Researcher: A tryptophan on a helix stands out in this site on an IrrE N-terminal-like domain-containing protein from Bacillaceae.

The target is: MHCLCEVLDPAKYALEKPVAILEDKEALLSLFGIPSDFWLNMFQFDNRLLTVCFESNDLDYLRIIVVYDYPYFCSDKEIKEAIIFHELGHILHPVLEKEINHQAEISCDQNAVIHGHENGVKKVLAMLSRTARTINSPLLLEAAELRTKALNTEAC

The starting minibinder, 89 residues long, is: MILLEIRVKIGVEKYGEKVEVIASAYKPDDEKTGEEKLAYKAHIKITYLNSGSILENDMDIEEDSDIEAIAKEALIFAINLQAMLLHAQ

The two are predicted to dock like this:
């Protein structure tokens, strides 16, 4: 069962229609195939990384952003806004296949940077890098490194 | 004294990564402090065999807990964690 938590003002986010933010733990666990939140909690996983933007079946909304824990998602405004603008970047840079598209992710990070949220993007990438080292994932570490490098090059 | 009661080892190979889970039920050593201890714990060890990564921790379990079911849940989590993080924000 989802809960409508926030409606993003189209004027503020340069959108044609509002975007809804919903909290739905069960939908995200199901989407990612995670049996229960016990495993996330046991390994101290940062659930803000589970945020996903969906197409909307409701004509009143351009997109639906689903978060795991809305109060926690809001706890750091820099991270919150960076994630929102990153996800909205996928409207112009969609994920078209199963493979990782590093350039699309970099472009989505730049969407957040253009709107003044570079520090938030740095925080999100730090969270991703820490997780990548914890699970010793070369693929995830490469993704985090490429996005971080692109961010630093633009900051010149 | 720690006694290993039940040990379950299961694994899968998917997307070029081999994942192994060892779930070991045991009774915690209560010799050290004299404090009340839970009767049983499970040690969960998740190994990503190609990368060498290890995630492990202990959890409290009931005497009648199904350790094989716990190991299967850990394996599902381990398989999906990498995919989730590659597409997450």
């Amino acid at each position: 069962m989802h809960c409508l938590c926030e409606v993003l003002d189209p004027a503020k986010y340069a959108l044609e229609k509002p975007v809804a933010i919903l909290e739905d733990k069960e939908a995200l666990l199901s989407l990612f195939g995670i049996p229960s939140d016990f495993w996330l909690n046991m390994f101290q996983f940062d659930n803000r990384l589970l945020t996903v933007c969906f197409e909307s079946n409701d004509l009143d909304y351009l997109r639906i952003i689903v978060v795991y824990d809305y109060p926690y998602f809001c706890s750091d405004k820099e991270i919150k806004e960076a994630i929102i603008f990153h996800e909205l970047g996928h409207i112009l840079h969609p994920v078209l296949e199963k493979e990782i598209n590093h350039q699309a992710e970099i472009s989505c990070d730049q969407n957040a940077v253009i709107h003044g949220h570079e520090n938030g993007v740095k925080k999100v990438l730090a969270m991703l890098s820490r997780t990548a080292r914890t699970i010793n994932s070369p693929l995830l570490l490469e993704a985090a490194e490429l996005r971080t490098k692109a961010l630093n090059t633009e900051a010149c | 004294m720690i006694l290993l009661e039940i040990r379950v080892k299961i694994g899968v190979e998917k997307y070029g990564e081999k994942v192994e889970v060892i779930a070991s039920a045991y009774k915690p050593d209560d010799e050290k402090t004299g404090e009340e201890k839970l009767a049983y714990k499970a040690h969960i060890k998740i190994t990503y065999l190609n990368s060498g990564s290890i995630l492990e921790n202990d959890m409290d379990i009931e005497e009648d807990s199904d350790i094989e079911a716990i190991a299967k849940e850990a394996l599902i989590f381990a398989i999906n964690l990498q995919a989730m993080l590659l597409h997450a924000q």

Modeller: That is the target's W39, which meets binder residues I44, E73, A74 and F77. All structures and binding effects here are computed, not measured.

Researcher: Binder I10, on strand 1, has no lasting target contact. Is predicted binding weaker or stronger with I10T?

Modeller: Much stronger, so this becomes the working design. T10 makes no steady contact either. Binder A88 gains contact with target L50, but that hardly explains so large a change.

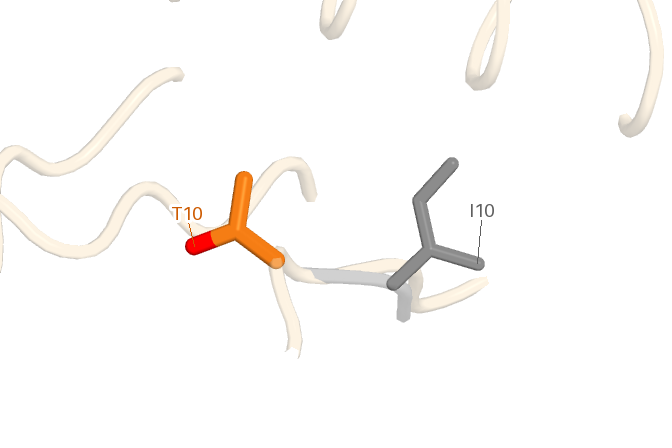
I10T, with the old binder overlaid on the new pose: the old side chain is gray, the new orange, and target residues, blue in other close-ups, are too distant to draw. Here and below, any dashes link polar atoms that lie close in one sampled model; a bond that most other predictions lack is treated as absent in the text.

Researcher: L85, on the binder's helix, rests against target L49, T131 and L140. How would you characterise L85F?

Modeller: Predicted binding is about unchanged, and the working design stays. The ring also reaches target F45, L50 and I135, but binder Y48, S53 and Q82 lose their packing against I135, perhaps cancelling the gain.

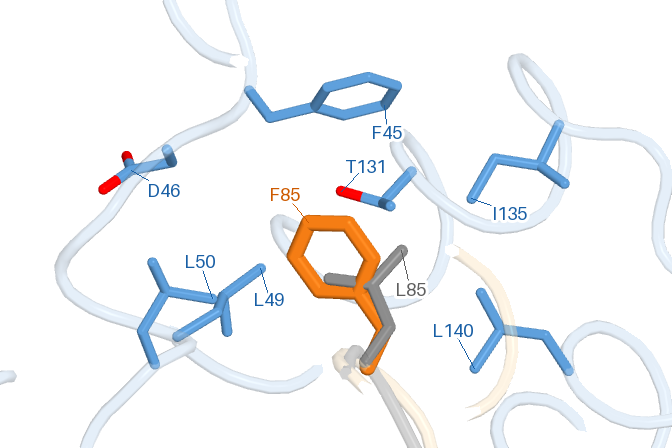
L85F among target F45, L49, L50, T131, I135 and L140.

Researcher: Binder loop residue S65 has no consistent target partner. With only S65T, would binding remain the same?

Modeller: Yes, roughly, in the prediction, so it isn't kept. Threonine likewise finds no partner.

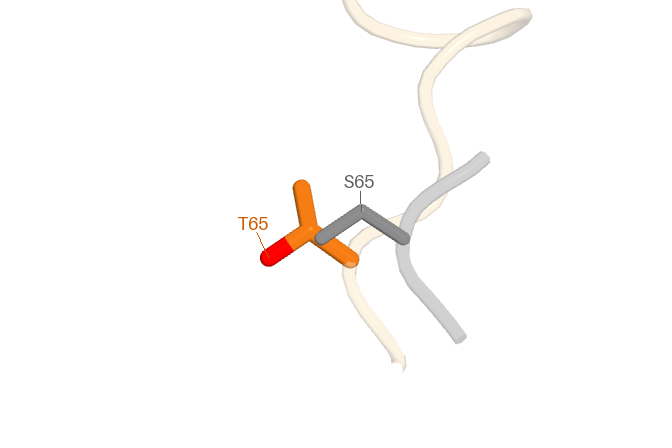
S65T, with no target residue near enough to draw.

Researcher: Binder M1 is off the interface, while S53, on strand 4, hydrogen-bonds to the target backbone at T134, I135 and N136. Does combining M1G and S53A with L85F reduce affinity?

Modeller: Yes, predicted affinity falls. F85 adds target F45, and A53 touches target I135 and N136 without those bonds. Since L85F alone is neutral, the missing hydroxyl is a plausible cause, though S53A isn't isolated.

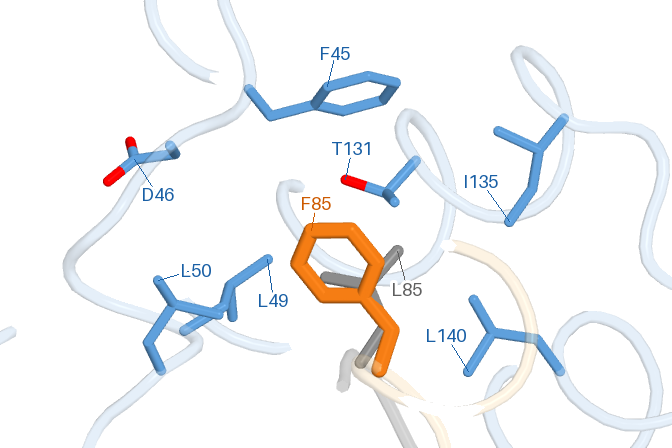
L85F in this combination, beside target F45, L49, T131 and L140.

Researcher: A74, on the binder's helix, lies against target W39. Weaker or stronger with A74I?

Modeller: Far weaker, as modelled. The binder can't be placed reliably, so there are no new contacts to read. Possibly isoleucine needs more room than the tryptophan leaves.

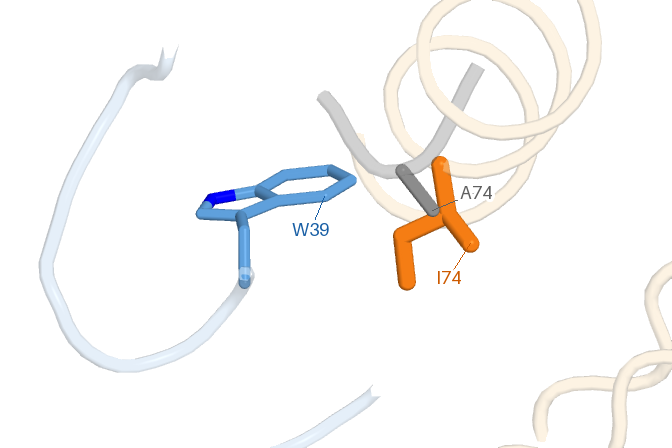
A74I beside target W39.

Researcher: Binder E17 grazes target N136, binder L86 meets target I100, L139 and L140, and binder Q89 hydrogen-bonds to target R147. What is the outcome of E17H, L86V and Q89H together?

Modeller: Greatly impaired binding is predicted. H17 has no stable partner, and V86 only brushes target K98, E99 and I100. H89 touches target E87 and bonds to target H90. Losing leucine's hydrophobic reach may outweigh that new bond, but the mutations can't be separated.

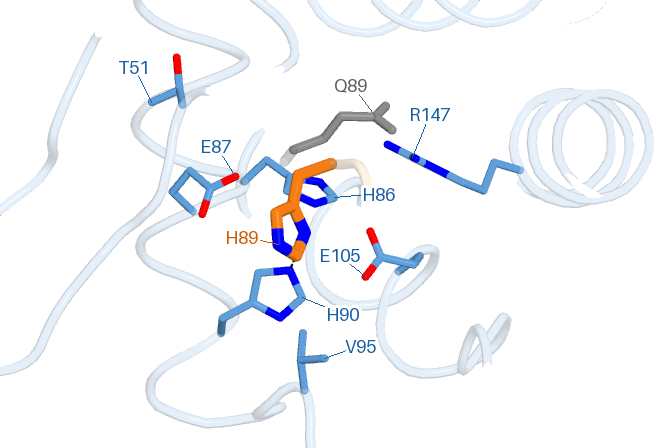
Q89H near target H86, E87, H90 and R147.

Researcher: Binder Y48 touches target I135, while binder N57 and N80 hydrogen-bond to the backbones of target M42 and G33, respectively. Would binding hold steady with Y48R, N57L and N80D?

Modeller: No, it is expected to decrease. R48 bonds to the target backbone at I135 and N136, and L57 lies against target M42 and F43, but D80 only skims target F32 and G33. Both asparagines' backbone bonds disappear, which may contribute: neither replacement has an amide side chain to donate one.

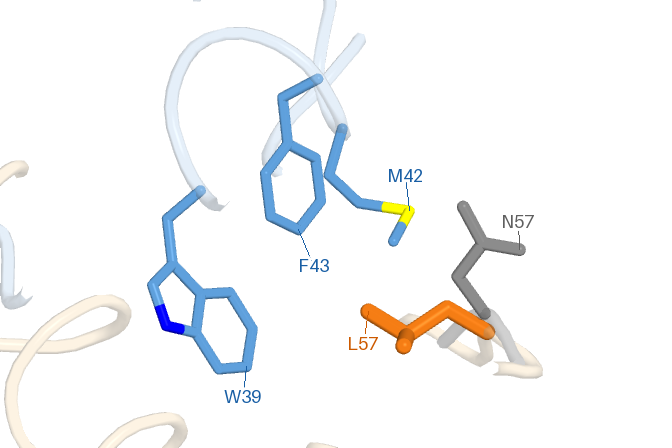
N57L by target W39, M42 and F43, with the old binder overlaid on the new pose.

Researcher: Back at the alanine facing target W39, does A74L reduce affinity?

Modeller: Yes, computed affinity drops, though less than with isoleucine. L74 reaches target W39 and F43, yet the extra contact doesn't pay. The space probably suits a small residue, with leucine easier to accommodate than isoleucine, which branches closer to the backbone.

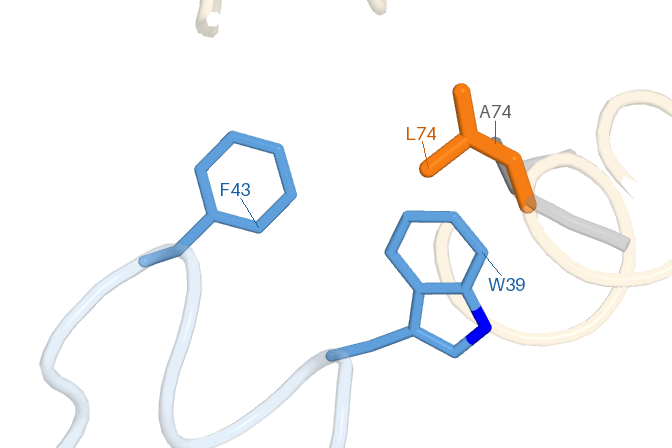
A74L against target W39 and F43.

Researcher: Binder G16 has no regular contact, L55 covers target F43 and F45, and binder A88 meets target F32 and L50. Weaker or stronger with G16E, L55Y and A88F?

Modeller: Much weaker in the prediction, and the binder shifts. E16 stays unengaged, Y55 keeps target F43 and bonds to the backbone of target T134, and F88 retains only target F32. Binder S53 and N57 also lose bonds, so the larger rings may be disturbing the fit.

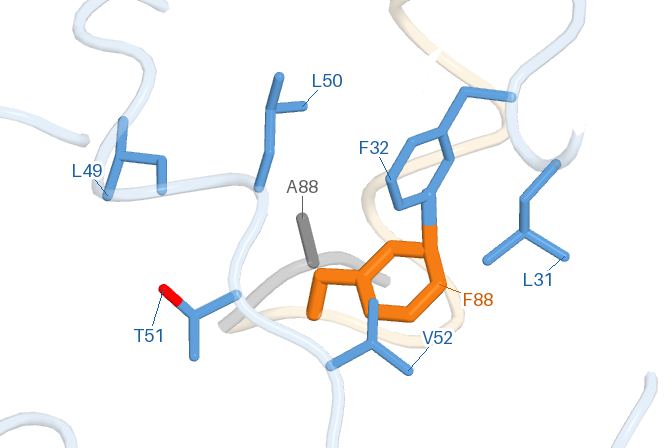
A88F near target F32, L49 and L50.

Researcher: Returning to binder L85, against target L49, T131 and L140, how does L85I fare?

Modeller: Modelled binding is impaired. Of those partners, I85 keeps only L140, and binder L86, A88 and Q89 lose contacts too. Leucine and phenylalanine both fit here, so shape and reach seem to matter beyond hydrophobicity.

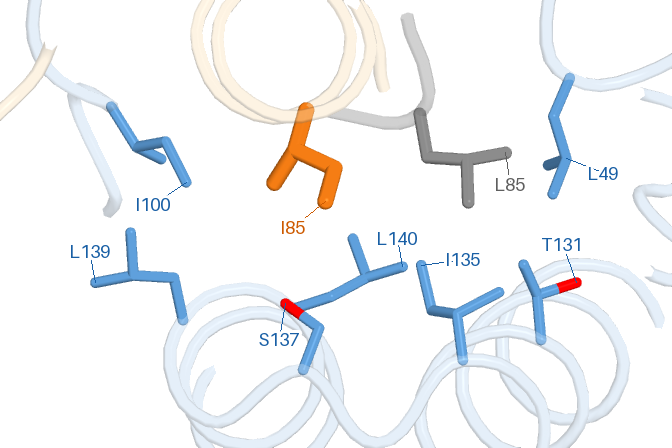
L85I among target L49, T131, L139 and L140.

Researcher: Binder I46, on strand 3, sits against target F43. If I46E were the only difference, would binding stay the same?

Modeller: No, it is predicted to fall sharply. E46 holds no steady contact, and the binder moves, with its I6 now meeting target F43. Burying a carboxylate against that nonpolar ring is probably too costly.

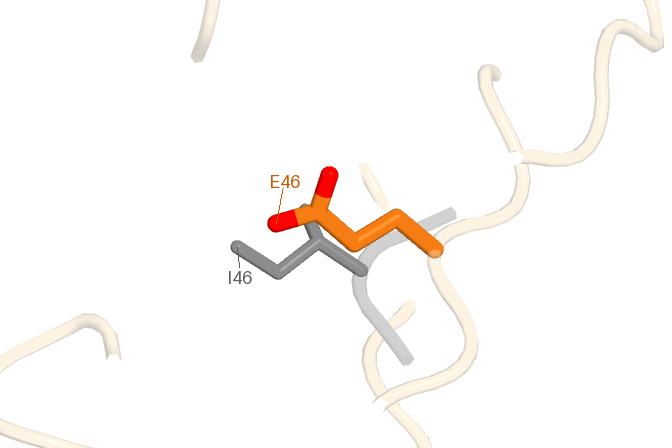
I46E, with the old binder overlaid on the new pose and no target residue close enough to draw.

Researcher: Binder E17 brushes target N136, binder S53 bonds to the nearby target backbone, and binder A88 touches target F32 and L50. Do E17K, S53E and A88I together lower affinity?

Modeller: Yes, greatly, as computed. K17 has no lasting partner, E53 touches target P138 without serine's bonds, and I88 meets target F32, F45 and L49. As with S53A, the lost hydroxyl is a suspect, though other mutations again accompany it.

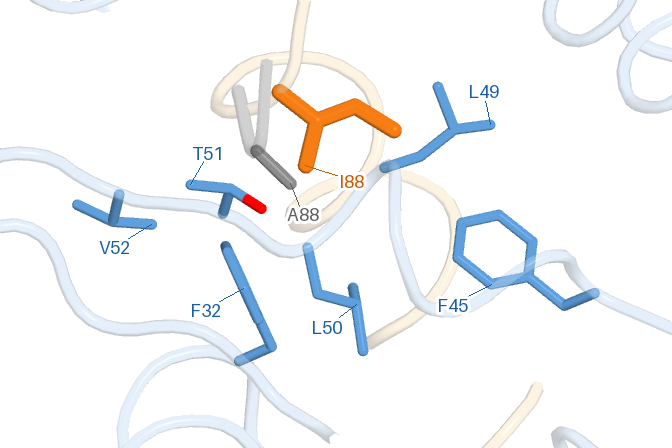
A88I beside target F32, F45, L49 and L50.

Researcher: Binder L55 contacts target F43 and F45, while binder I70 and A74 both touch target W39. Weaker or stronger with L55I, I70S and A74Q?

Modeller: Far weaker by prediction, with no dependable arrangement of the complex. Putting polar groups by the tryptophan and enlarging position 74 could both hurt, but there are no contacts to confirm it.

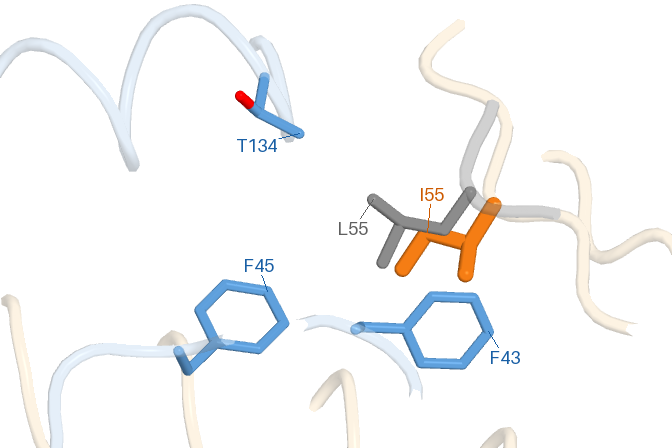
L55I near target F43, F45 and T134, with the variant overlaid on the earlier design's pose.

Researcher: Along the binder's helix, A74 meets target W39, N80 meets target F32 and G33, and L81 meets target F45 and I135. How would you characterise A74V, N80M and L81I?

Modeller: Predicted binding is severely impaired. V74 keeps W39, M80 touches G33 without asparagine's backbone bond, and I81 keeps only F45. Crowding, the missing bond and thinner packing may all contribute.

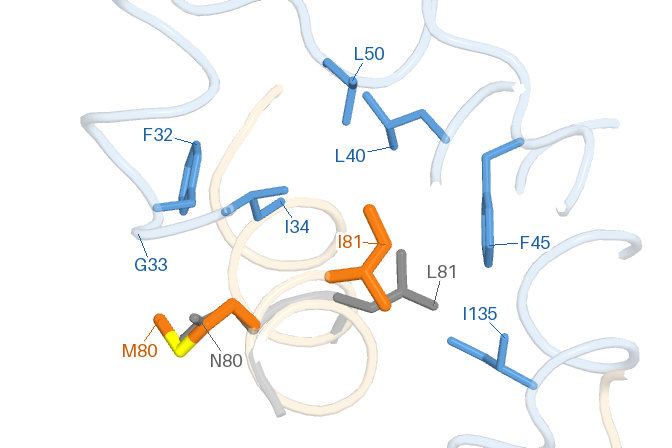
L81I and N80M near target F32, G33, F45 and I135.

Researcher: F77, on the same helix, nestles among target I34, W39, L40, F43 and F45. Would binding be unchanged with F77S alone?

Modeller: No, it is expected to weaken. S77 retains only W39, presumably leaving a hydrophobic hollow unfilled. The working design still carries just I10T.

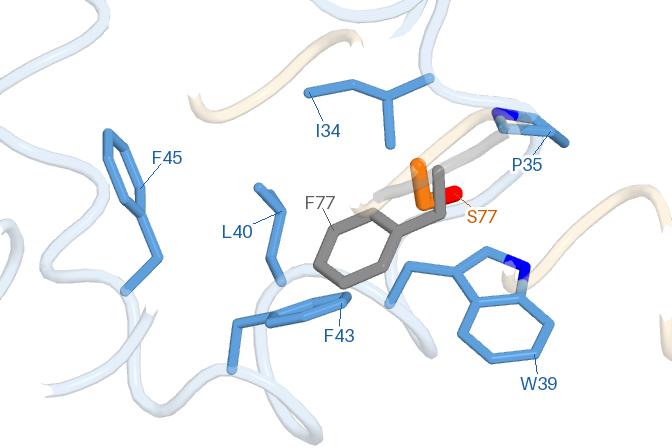
F77S among target I34, W39, L40, F43 and F45.

Researcher: Binder loop residues M1 and I61 lack steady contacts, and L85 meets target L49, T131 and L140. Does combining M1G, I61V and L85F reduce affinity?

Modeller: No, predicted affinity rises, making this the working design. F85 adds target F45, L50 and I135. Binder Y15, Q82 and Q89 gain target I100, L139 and L49, respectively, while some contacts around target I135 go. G1 and V61 stay unengaged and L85F alone is neutral, so the contacts don't fully explain the gain.

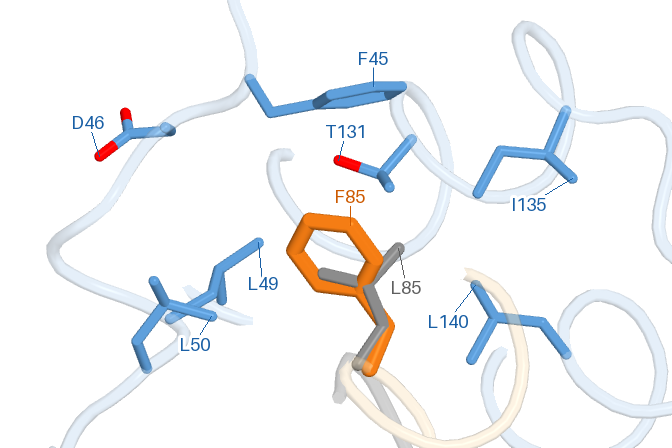
L85F in this combination, surrounded by target F45, L49, L50, T131, I135 and L140.

Researcher: Which design is best overall?

Modeller: The one carrying M1G, I10T, I61V and L85F, predicted to bind far better than the start, with a confidently modelled interface.

Its sequence is: GILLEIRVKTGVEKYGEKVEVIASAYKPDDEKTGEEKLAYKAHIKITYLNSGSILENDMDVEEDSDIEAIAKEALIFAINLQAMFLHAQ

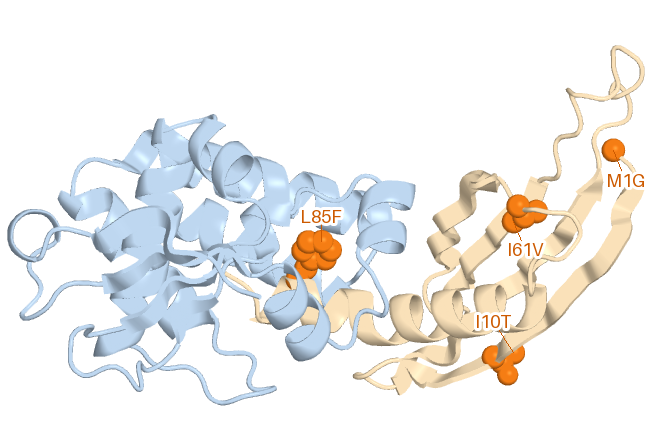
The whole final complex, with the target pale blue, the binder pale orange and side chains that differ from the start as orange spheres.

Researcher: What does this target want from a binder?

Modeller: The predictions favor close hydrophobic cover for its W39, F43 and F45: on the binder, a small A74, an aromatic F77, and aliphatic I46, L55 and L81. Further along the helix, they favor leucine or phenylalanine at 85, and L86 against target L139 and L140. They also favor hydrogen-bond donors at binder S53, N57 and N80, facing the target backbone, although the evidence for those, and for L55, L81 and L86, comes from combined mutations.

They argue against bulk at binder position 74, glutamate at 46, serine at 77 and isoleucine at 85. Extra contacts alone don't assure stronger predicted binding, and a mutation off the interface, such as I10T, can matter greatly.